The binder covers a patch where helices, a β-strand and neighbouring loops meet, mixing nonpolar side chains with charged ones. This surface belongs to a response regulatory domain-containing protein from unclassified Elusimicrobiota.

The target sequence is: MPKTILAVDDEESLLRLYERALSDRGYMITLANGTTRARALMGANSYDLLITDLMLGDGSGTELIELAAAGNGKTKCILITGSVKHCEMPLFAEKYGLKGFFEKPFSIEALQGLVKEILQEPA

The binder, a nanobody, starts as: QVQLQESGGGLVQPGGSLRLSCAASGLISDDYAMSWYRQAPGKERELVATTYVLTGRTQYADSVKGRFTISRDNAKNTVSLQMNSLKPEDTAVYYCNLVERRGSLYRNYWGQGTQVTVSS

Predicted complex (target, then binder):
């Protein structure tokens, strides 16, 4: 079974980039443009990986990370953010089991690498 | 994969000293910070001290300033926390943390923790 990824961002062009780049690597990608759509998808499906922007037009990516953690606990998360100057990110990462995060702007090749690394890590 | 191993915890009387060590392996980048955090029972994990490898800059929580010293050995990728004048409120599990920067990517790693108990 191919690994399943839910990618959430309110920037349509970034969603299309995720779809192309990650499908080319053999992942099953589902896209959502905000928290409302993402919650509906997470309620109906299980995903191996959640990629979410922190700032979404209709809410926060932290709401989705909390939902993933409250579920079966096996969904891994990558956080994308416009700022990383908050020293609280290691504590946030510990609280929600984040293995890392990206600061925008970022290289799609670097994201592909992290996705491979995370999905191959033991639980 | 970065792996962190803490050592040096134990039981000590108030006013005593302990030295914690954390060894890192598997680093890809030379741009990283190493920190000590602690978590007392029933409390949130909190920052104790940080050192930044490229600048040598250090930071301390107010509650430990003047008593704790973070230092590193670059040749061994090891960071140490010298804890002097220990108080019962320093009782906690102490965790080593490493944040590695690779361009726009930040990777966060935690050790398994080492117990420090300050008790008469």
């Amino acid at each position: 079974m191919p690994k399943t990824i839910l990618a959430v961002d309110d920037e349509e062009s970034l969603l299309r980039l995720y779809e192309r780049a990650l499908s080319d690597r053999g992942y099953m990608i589902t896209l959502a443009n905000g928290t409302t759509r993402a919650r509906a998808l997470m309620g109906a499906n299980s995903y191996d990986l959640l990629i979410t922007d922190l700032m979404l037009g209709d809410g926060s990516g932290t709401e989705l990370i909390e939902l993933a953690a409250a579920g079966n606990g096996k969904t891994k998360c990558i956080l994308i953010t416009g700022s990383v100057k908050h020293c609280e990110m290691p504590l946030f990462a510990e609280k929600y089991g984040l293995k890392g995060f990206f600061e925008k702007p970022f290289s799609i090749e670097a994201l592909q690498g992290l996705v491979k690394e995370i999905l191959q890590e033991p639980a | 994969q970065v792996q962190l191993q803490e050592s040096g915890g134990g039981l000590v009387q108030p006013g005593g000293s302990l030295r914690l060590s954390c060894a890192a392996s598997g680093l890809i980048s030379d741009d990283y910070a190493m920190s000590w955090y602690r978590q007392a029972p029933g409390k949130e994990r909190e920052l104790v001290a940080t050192t930044y490898v490229l600048t040598g800059r250090t930071q301390y929580a107010d509650s430990v300033k003047g008593r704790f010293t973070i230092s590193r050995d670059n040749a061994k990728n090891t960071v140490s926390l010298q804890m002097n004048s220990l108080k019962p409120e320093d009782t906690a599990v102490y965790y080593c943390n490493l944040v590695e920067r690779r361009g726009s990517l930040y990777r966060n790693y935690w050790g398994q923790g080492t117990q420090v108990t300050v008790s008469s």

All structures here are models, so every effect on binding is a prediction rather than a measurement. Residues are numbered sequentially along each chain, not by an antibody scheme. Every swap is made in the binder, and each design is compared with the baseline, the best design so far.

What happens when N97→V and R107→E are made together in the binder's CDR3 loop? Predicted affinity falls sharply. In the baseline, N97 rests on target P90, while R107 forms a salt bridge with target E117, lies against target L114 and hydrogen-bonds to the backbone of target K99. The variant has no reliable placement. Repulsion between the new glutamate and E117 is plausible, but either swap could contribute.

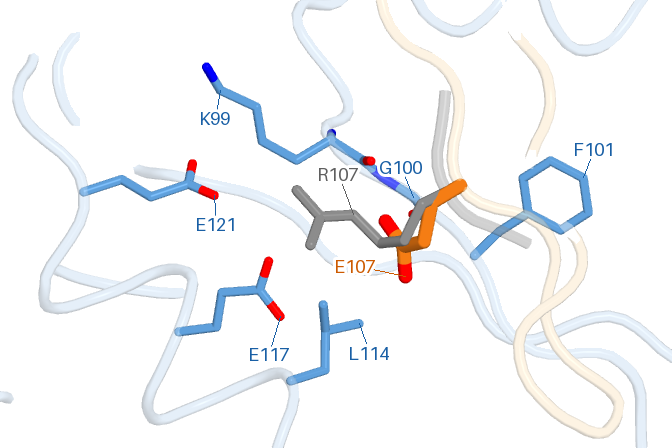
R107→E laid onto the baseline pose, with the old side chain gray, the new one orange and target residues, including K99, L114 and E117, blue. In every panel, a dashed line is a polar contact in that particular model; the text goes by what most predictions agree on, which may be fewer bonds.

How does T55→G in CDR2 fare alongside V99→Y in CDR3? The design ranks about level, and neither swap is kept. Binder position 55 makes no lasting contact either way. V99 touches only target P90, whereas tyrosine also reaches target H86, M89 and F101 and hydrogen-bonds to H86. These added contacts leave the unchanged ranking unexplained.

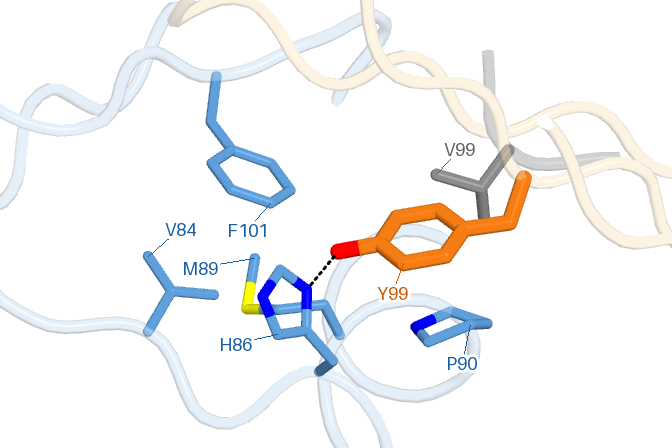
V99→Y beside target H86, M89, P90 and F101.

What does R107→H do alone? The modelled interaction gets weaker. The variant's pose is uncertain, but histidine is shorter than arginine and mostly uncharged, so it probably cannot replace the salt bridge to target E117.

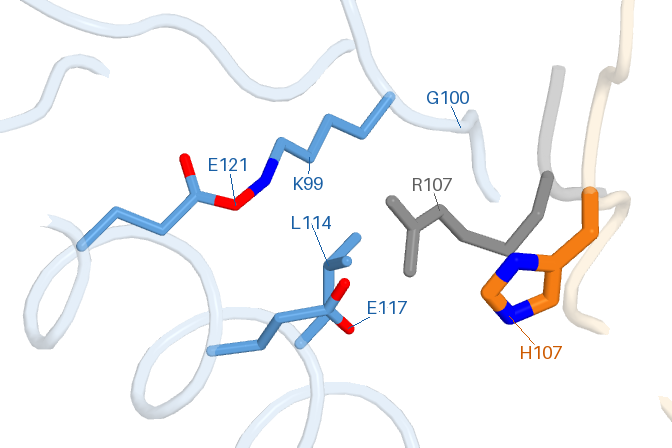
R107→H near target K99, L114 and E117.

Where does a design with L105→V and R107→W, both in CDR3, land? It ranks lower, with no dependable pose to inspect. Valine may fall short of target F102, which L105 touches, and tryptophan offers no positive charge to target E117. The two effects cannot be separated.

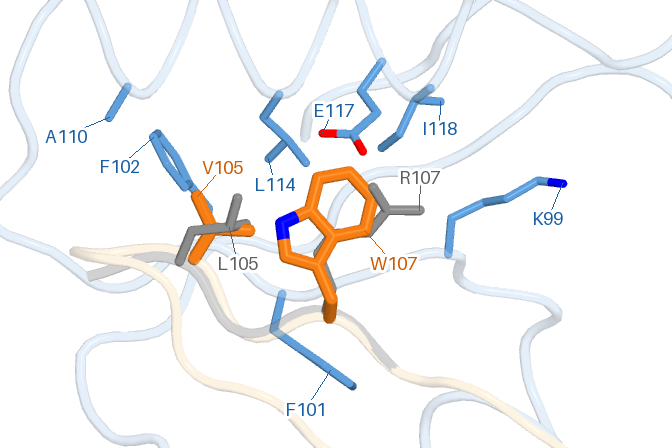
L105→V and R107→W among target F102, L114 and E117.

And if the swap is R107→K? Predicted affinity holds about steady, and the baseline stays. Lysine keeps the salt bridge with target E117 but gives up arginine's contacts with target L114 and the K99 backbone. This suggests that positive charge is the main requirement here.

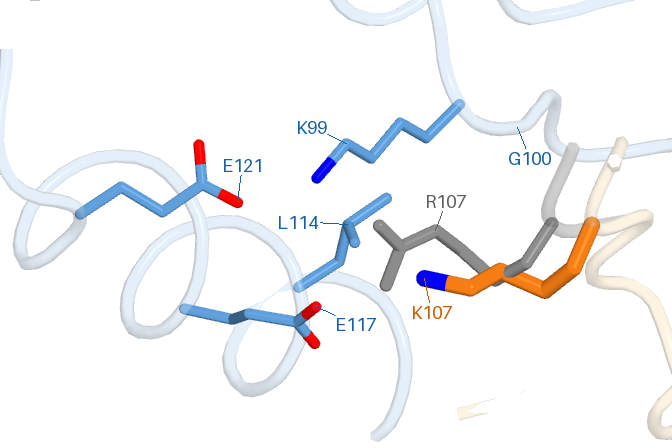
R107→K with target K99, L114 and E117.

What follows from Y106→V in CDR3? The ranking hardly moves, so tyrosine remains. Valine loses touch with target V84, yet keeps the backbone hydrogen bond to target F101 and still sits against F101 and E103. Elsewhere, binder R45 loses its salt bridge to target E94. The aromatic ring appears dispensable in this setting.

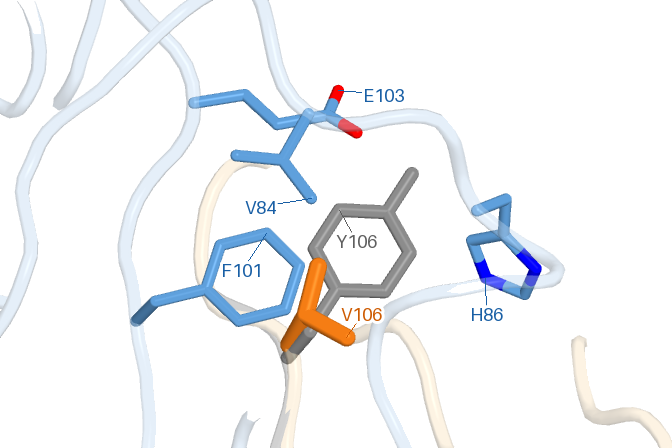
Y106→V beside target V84, H86, F101 and E103.

How do the CDR3 swaps Y106→S and Y109→L perform together? Predicted affinity falls. Y109 has no stable target contact in the baseline, and the variant cannot be placed with confidence. Small, polar serine may lack the packing on target F101 and E103 that tyrosine and valine supply, although Y109→L could also be responsible.

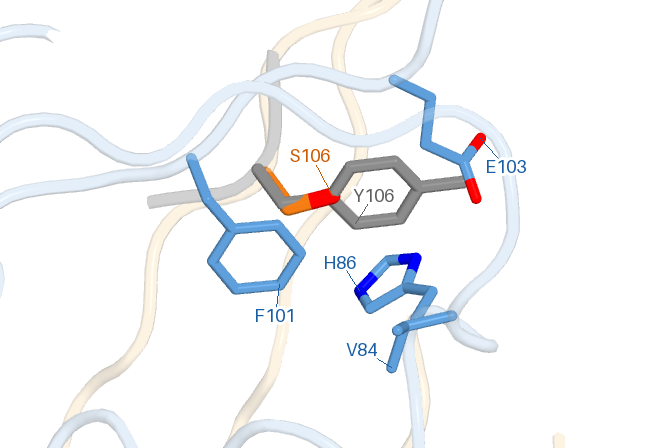
Y106→S near target V84, H86, F101 and E103.

What is the effect of R107→D? The design ranks far lower. No trustworthy pose emerges, but the swap puts a negative charge where arginine pairs with target E117. Lysine is tolerated, histidine ranks lower and aspartate much lower, a pattern consistent with attraction giving way to repulsion.

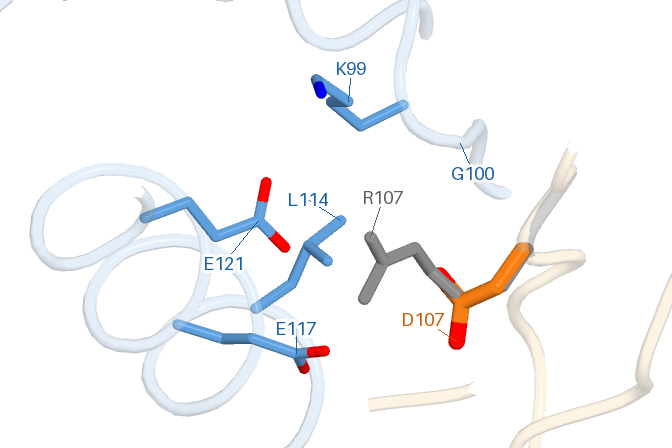
R107→D laid onto the baseline pose, near target K99, L114 and E117.

What comes of pairing S104→D with Y106→R in CDR3? The modelled interaction gets weaker. Baseline S104 makes a backbone hydrogen bond with target E103 and touches target F106. The new pose is unresolved. Aspartate may be unwelcome beside acidic E103, or arginine may fit poorly against target F101, and this design cannot distinguish the two.

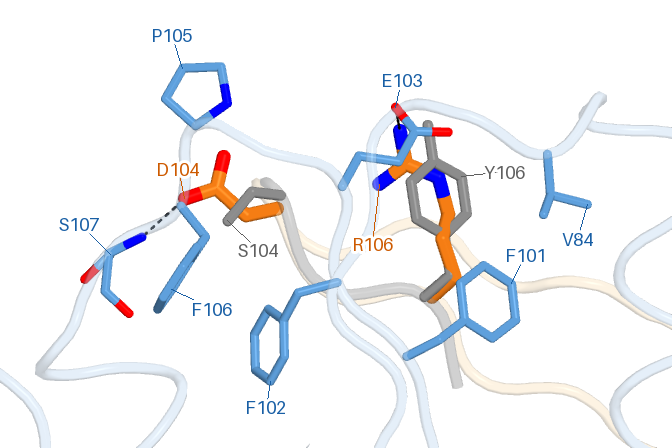
S104→D and Y106→R among target F101, E103 and F106.

How does T55→G fare when joined by N108→V in CDR3? Predicted affinity rises, and both swaps enter the baseline. Binder position 55 still has no steady partner. V108 keeps asparagine's backbone hydrogen bond to target K99 and its contact with target A93, while trading target P90 for F101. Valine is nonpolar and favors extended backbones, which may suit this site, though this comparison alone cannot assign the credit. Nearby, binder W110 gains a hydrogen bond to the target P90 backbone, and the side chain of binder Y106 leaves target F101.

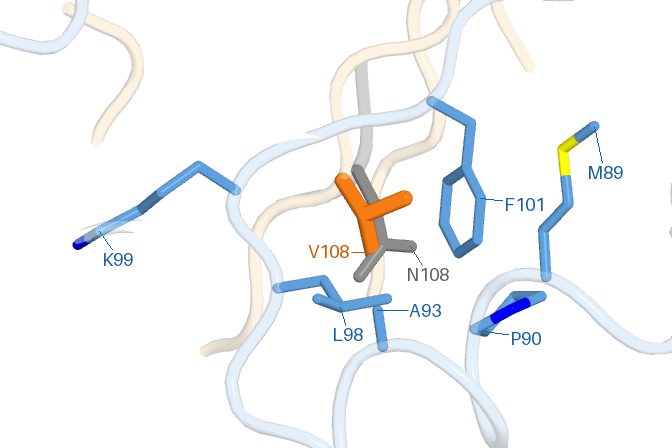
N108→V with target P90, A93, K99 and F101.

What do L105→F and Y109→M bring? The design ranks about the same, and neither is carried forward. In the current baseline, L105 touches target F102 and L114; phenylalanine adds target G100 and F101. M109 loses tyrosine's glancing contact with target E117. Losses elsewhere may offset the extra packing: binder R102 drops a salt bridge to target E117, and binder R107 lets go of target K99 and L114.

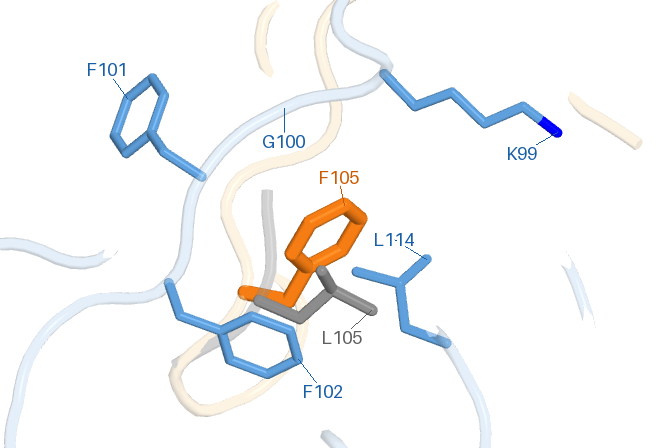
L105→F beside target G100, F101, F102 and L114.

What about L105→G? The modelled interaction gets much weaker. Leucine's packing against target F102 and L114 disappears, and glycine only grazes F101 and F102. Framework contacts shift too, with binder Y37 and R45 leaving target L91 and R45 losing its salt bridge to target E94. Removing the side chain probably uncovers a nonpolar patch and may also loosen the loop.

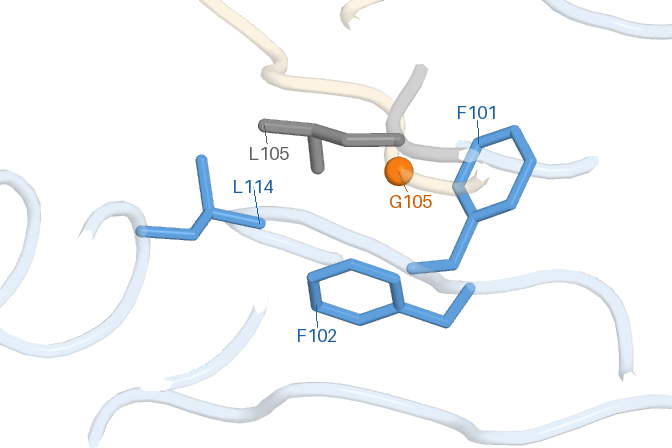
L105→G near target F101, F102 and L114.

Where does Y106→E leave the design? It ranks lower. In this baseline, tyrosine lies against target H86, M89 and E103 and hydrogen-bonds to H86 and E103. Glutamate retains only the backbone bond to target F101 and brings its negative charge close to E103. Since valine is tolerated in the earlier baseline, repulsion seems a likelier cause than loss of the ring alone.

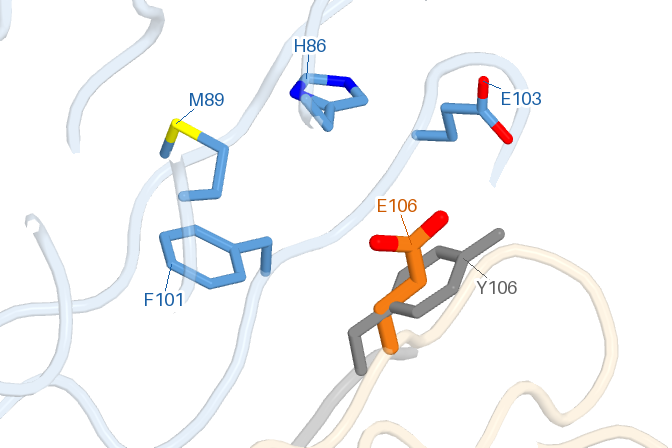
Y106→E with target H86, M89, F101 and E103.

How does the binder respond to S104→L? Its predicted affinity falls. Leucine preserves serine's backbone bond to target E103 and its contact with target F106, and adds packing against E103. Binder R107 loses touch with target L114, but the tolerated lysine swap loses that too, so the contacts do not clearly explain the drop.

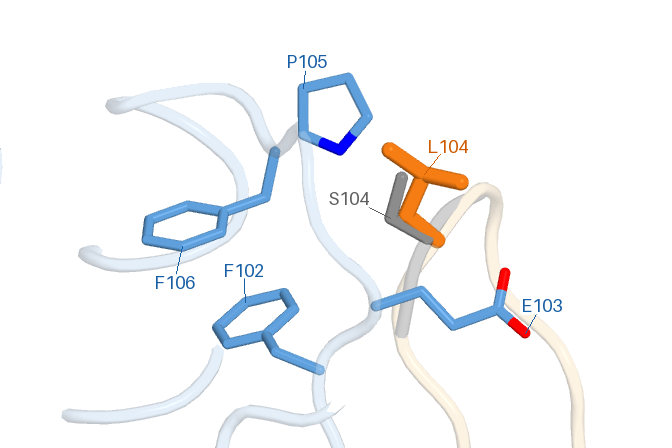
S104→L beside target F102, E103, P105 and F106.

What does V99→Y do when made alone on this baseline? The modelled interaction gets stronger, and this design becomes the baseline. Where valine meets only target P90, tyrosine spreads across target H86, M89, P90 and F101 and hydrogen-bonds to H86. Binder Y106 regains target F101 and binder V108 picks up target P90, while binder Y37 and N97 lose P90 and binder R102 loses its salt bridge to target E117. The larger ring probably fills this site better. It makes the same contacts to no benefit in the earlier design containing N108, so its value seems to depend on its neighbours.

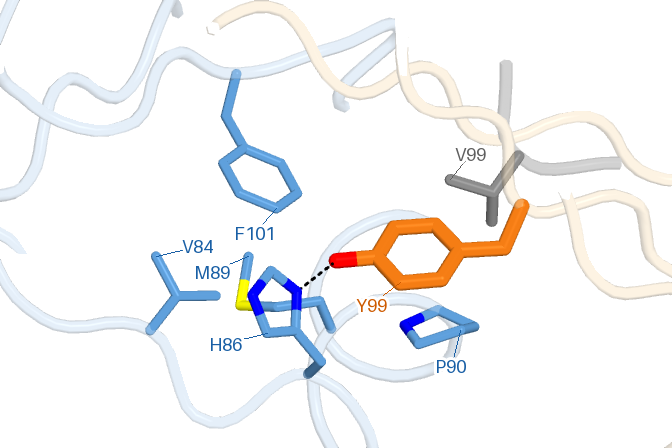
V99→Y among target V84, H86, M89, P90 and F101.

What results from Y99→F together with L105→D? Predicted affinity falls, and the baseline stands. Phenylalanine stays against target H86, M89 and P90 but loses F101 and, lacking a hydroxyl, the hydrogen bond to H86. D105 still touches target F102 but places a negative charge near target E117. Either change could account for the decline.

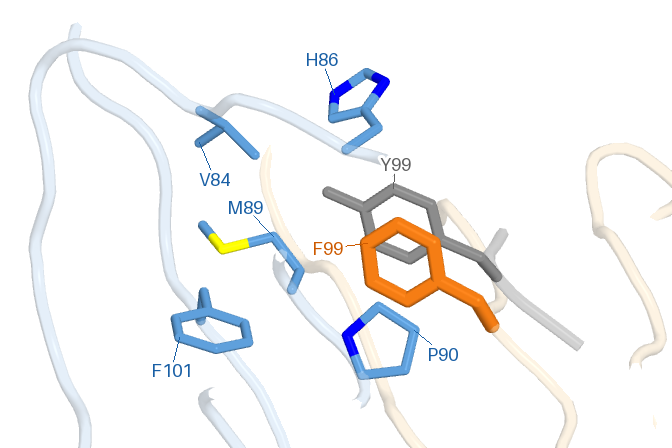
Y99→F near target H86, M89, P90 and F101.

The best design overall carries T55→G, V99→Y and N108→V. It ranks far higher than the start, and its interface is predicted with moderate confidence. It differs from the design with T55→G and V99→Y, which ranks level with the start, only at position 108, so V108 matters in this combination. No design isolates T55→G.

Its sequence is: QVQLQESGGGLVQPGGSLRLSCAASGLISDDYAMSWYRQAPGKERELVATTYVLGGRTQYADSVKGRFTISRDNAKNTVSLQMNSLKPEDTAVYYCNLYERRGSLYRVYWGQGTQVTVSS

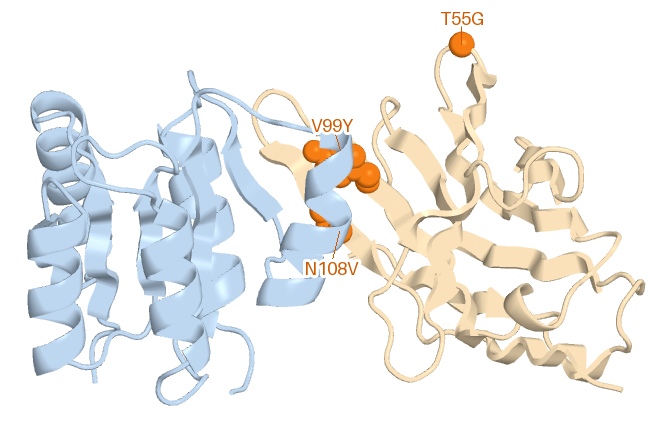
The whole final complex, with the target pale blue, the binder pale orange and side chains that differ from the start as orange spheres.

Against this target, the predictions favor a CDR3 that runs along the exposed strand, with binder positions 104, 106 and 108 making backbone hydrogen bonds to target E103, F101 and K99, respectively. They favor tyrosine at binder position 99, reaching target H86, M89, P90 and F101, together with a compact nonpolar valine at 108 against target P90 and A93. Binder position 105 appears to need a sizeable hydrophobic side chain, leucine or phenylalanine, over target F102, and 107 a positive one, arginine or lysine, opposite target E117. Serine suits binder position 104, and tyrosine or valine serves at 106. Framework residues Y37, R45 and W110 cover the target helix bearing P90, L91 and E94, though no swap tests them.

The predictions disfavor acidic side chains near target E103 or E117, loss of the positive charge at binder position 107, glycine at 105 and leucine at 104. They reward added contacts only in some settings, so each swap is best judged together with its neighbours.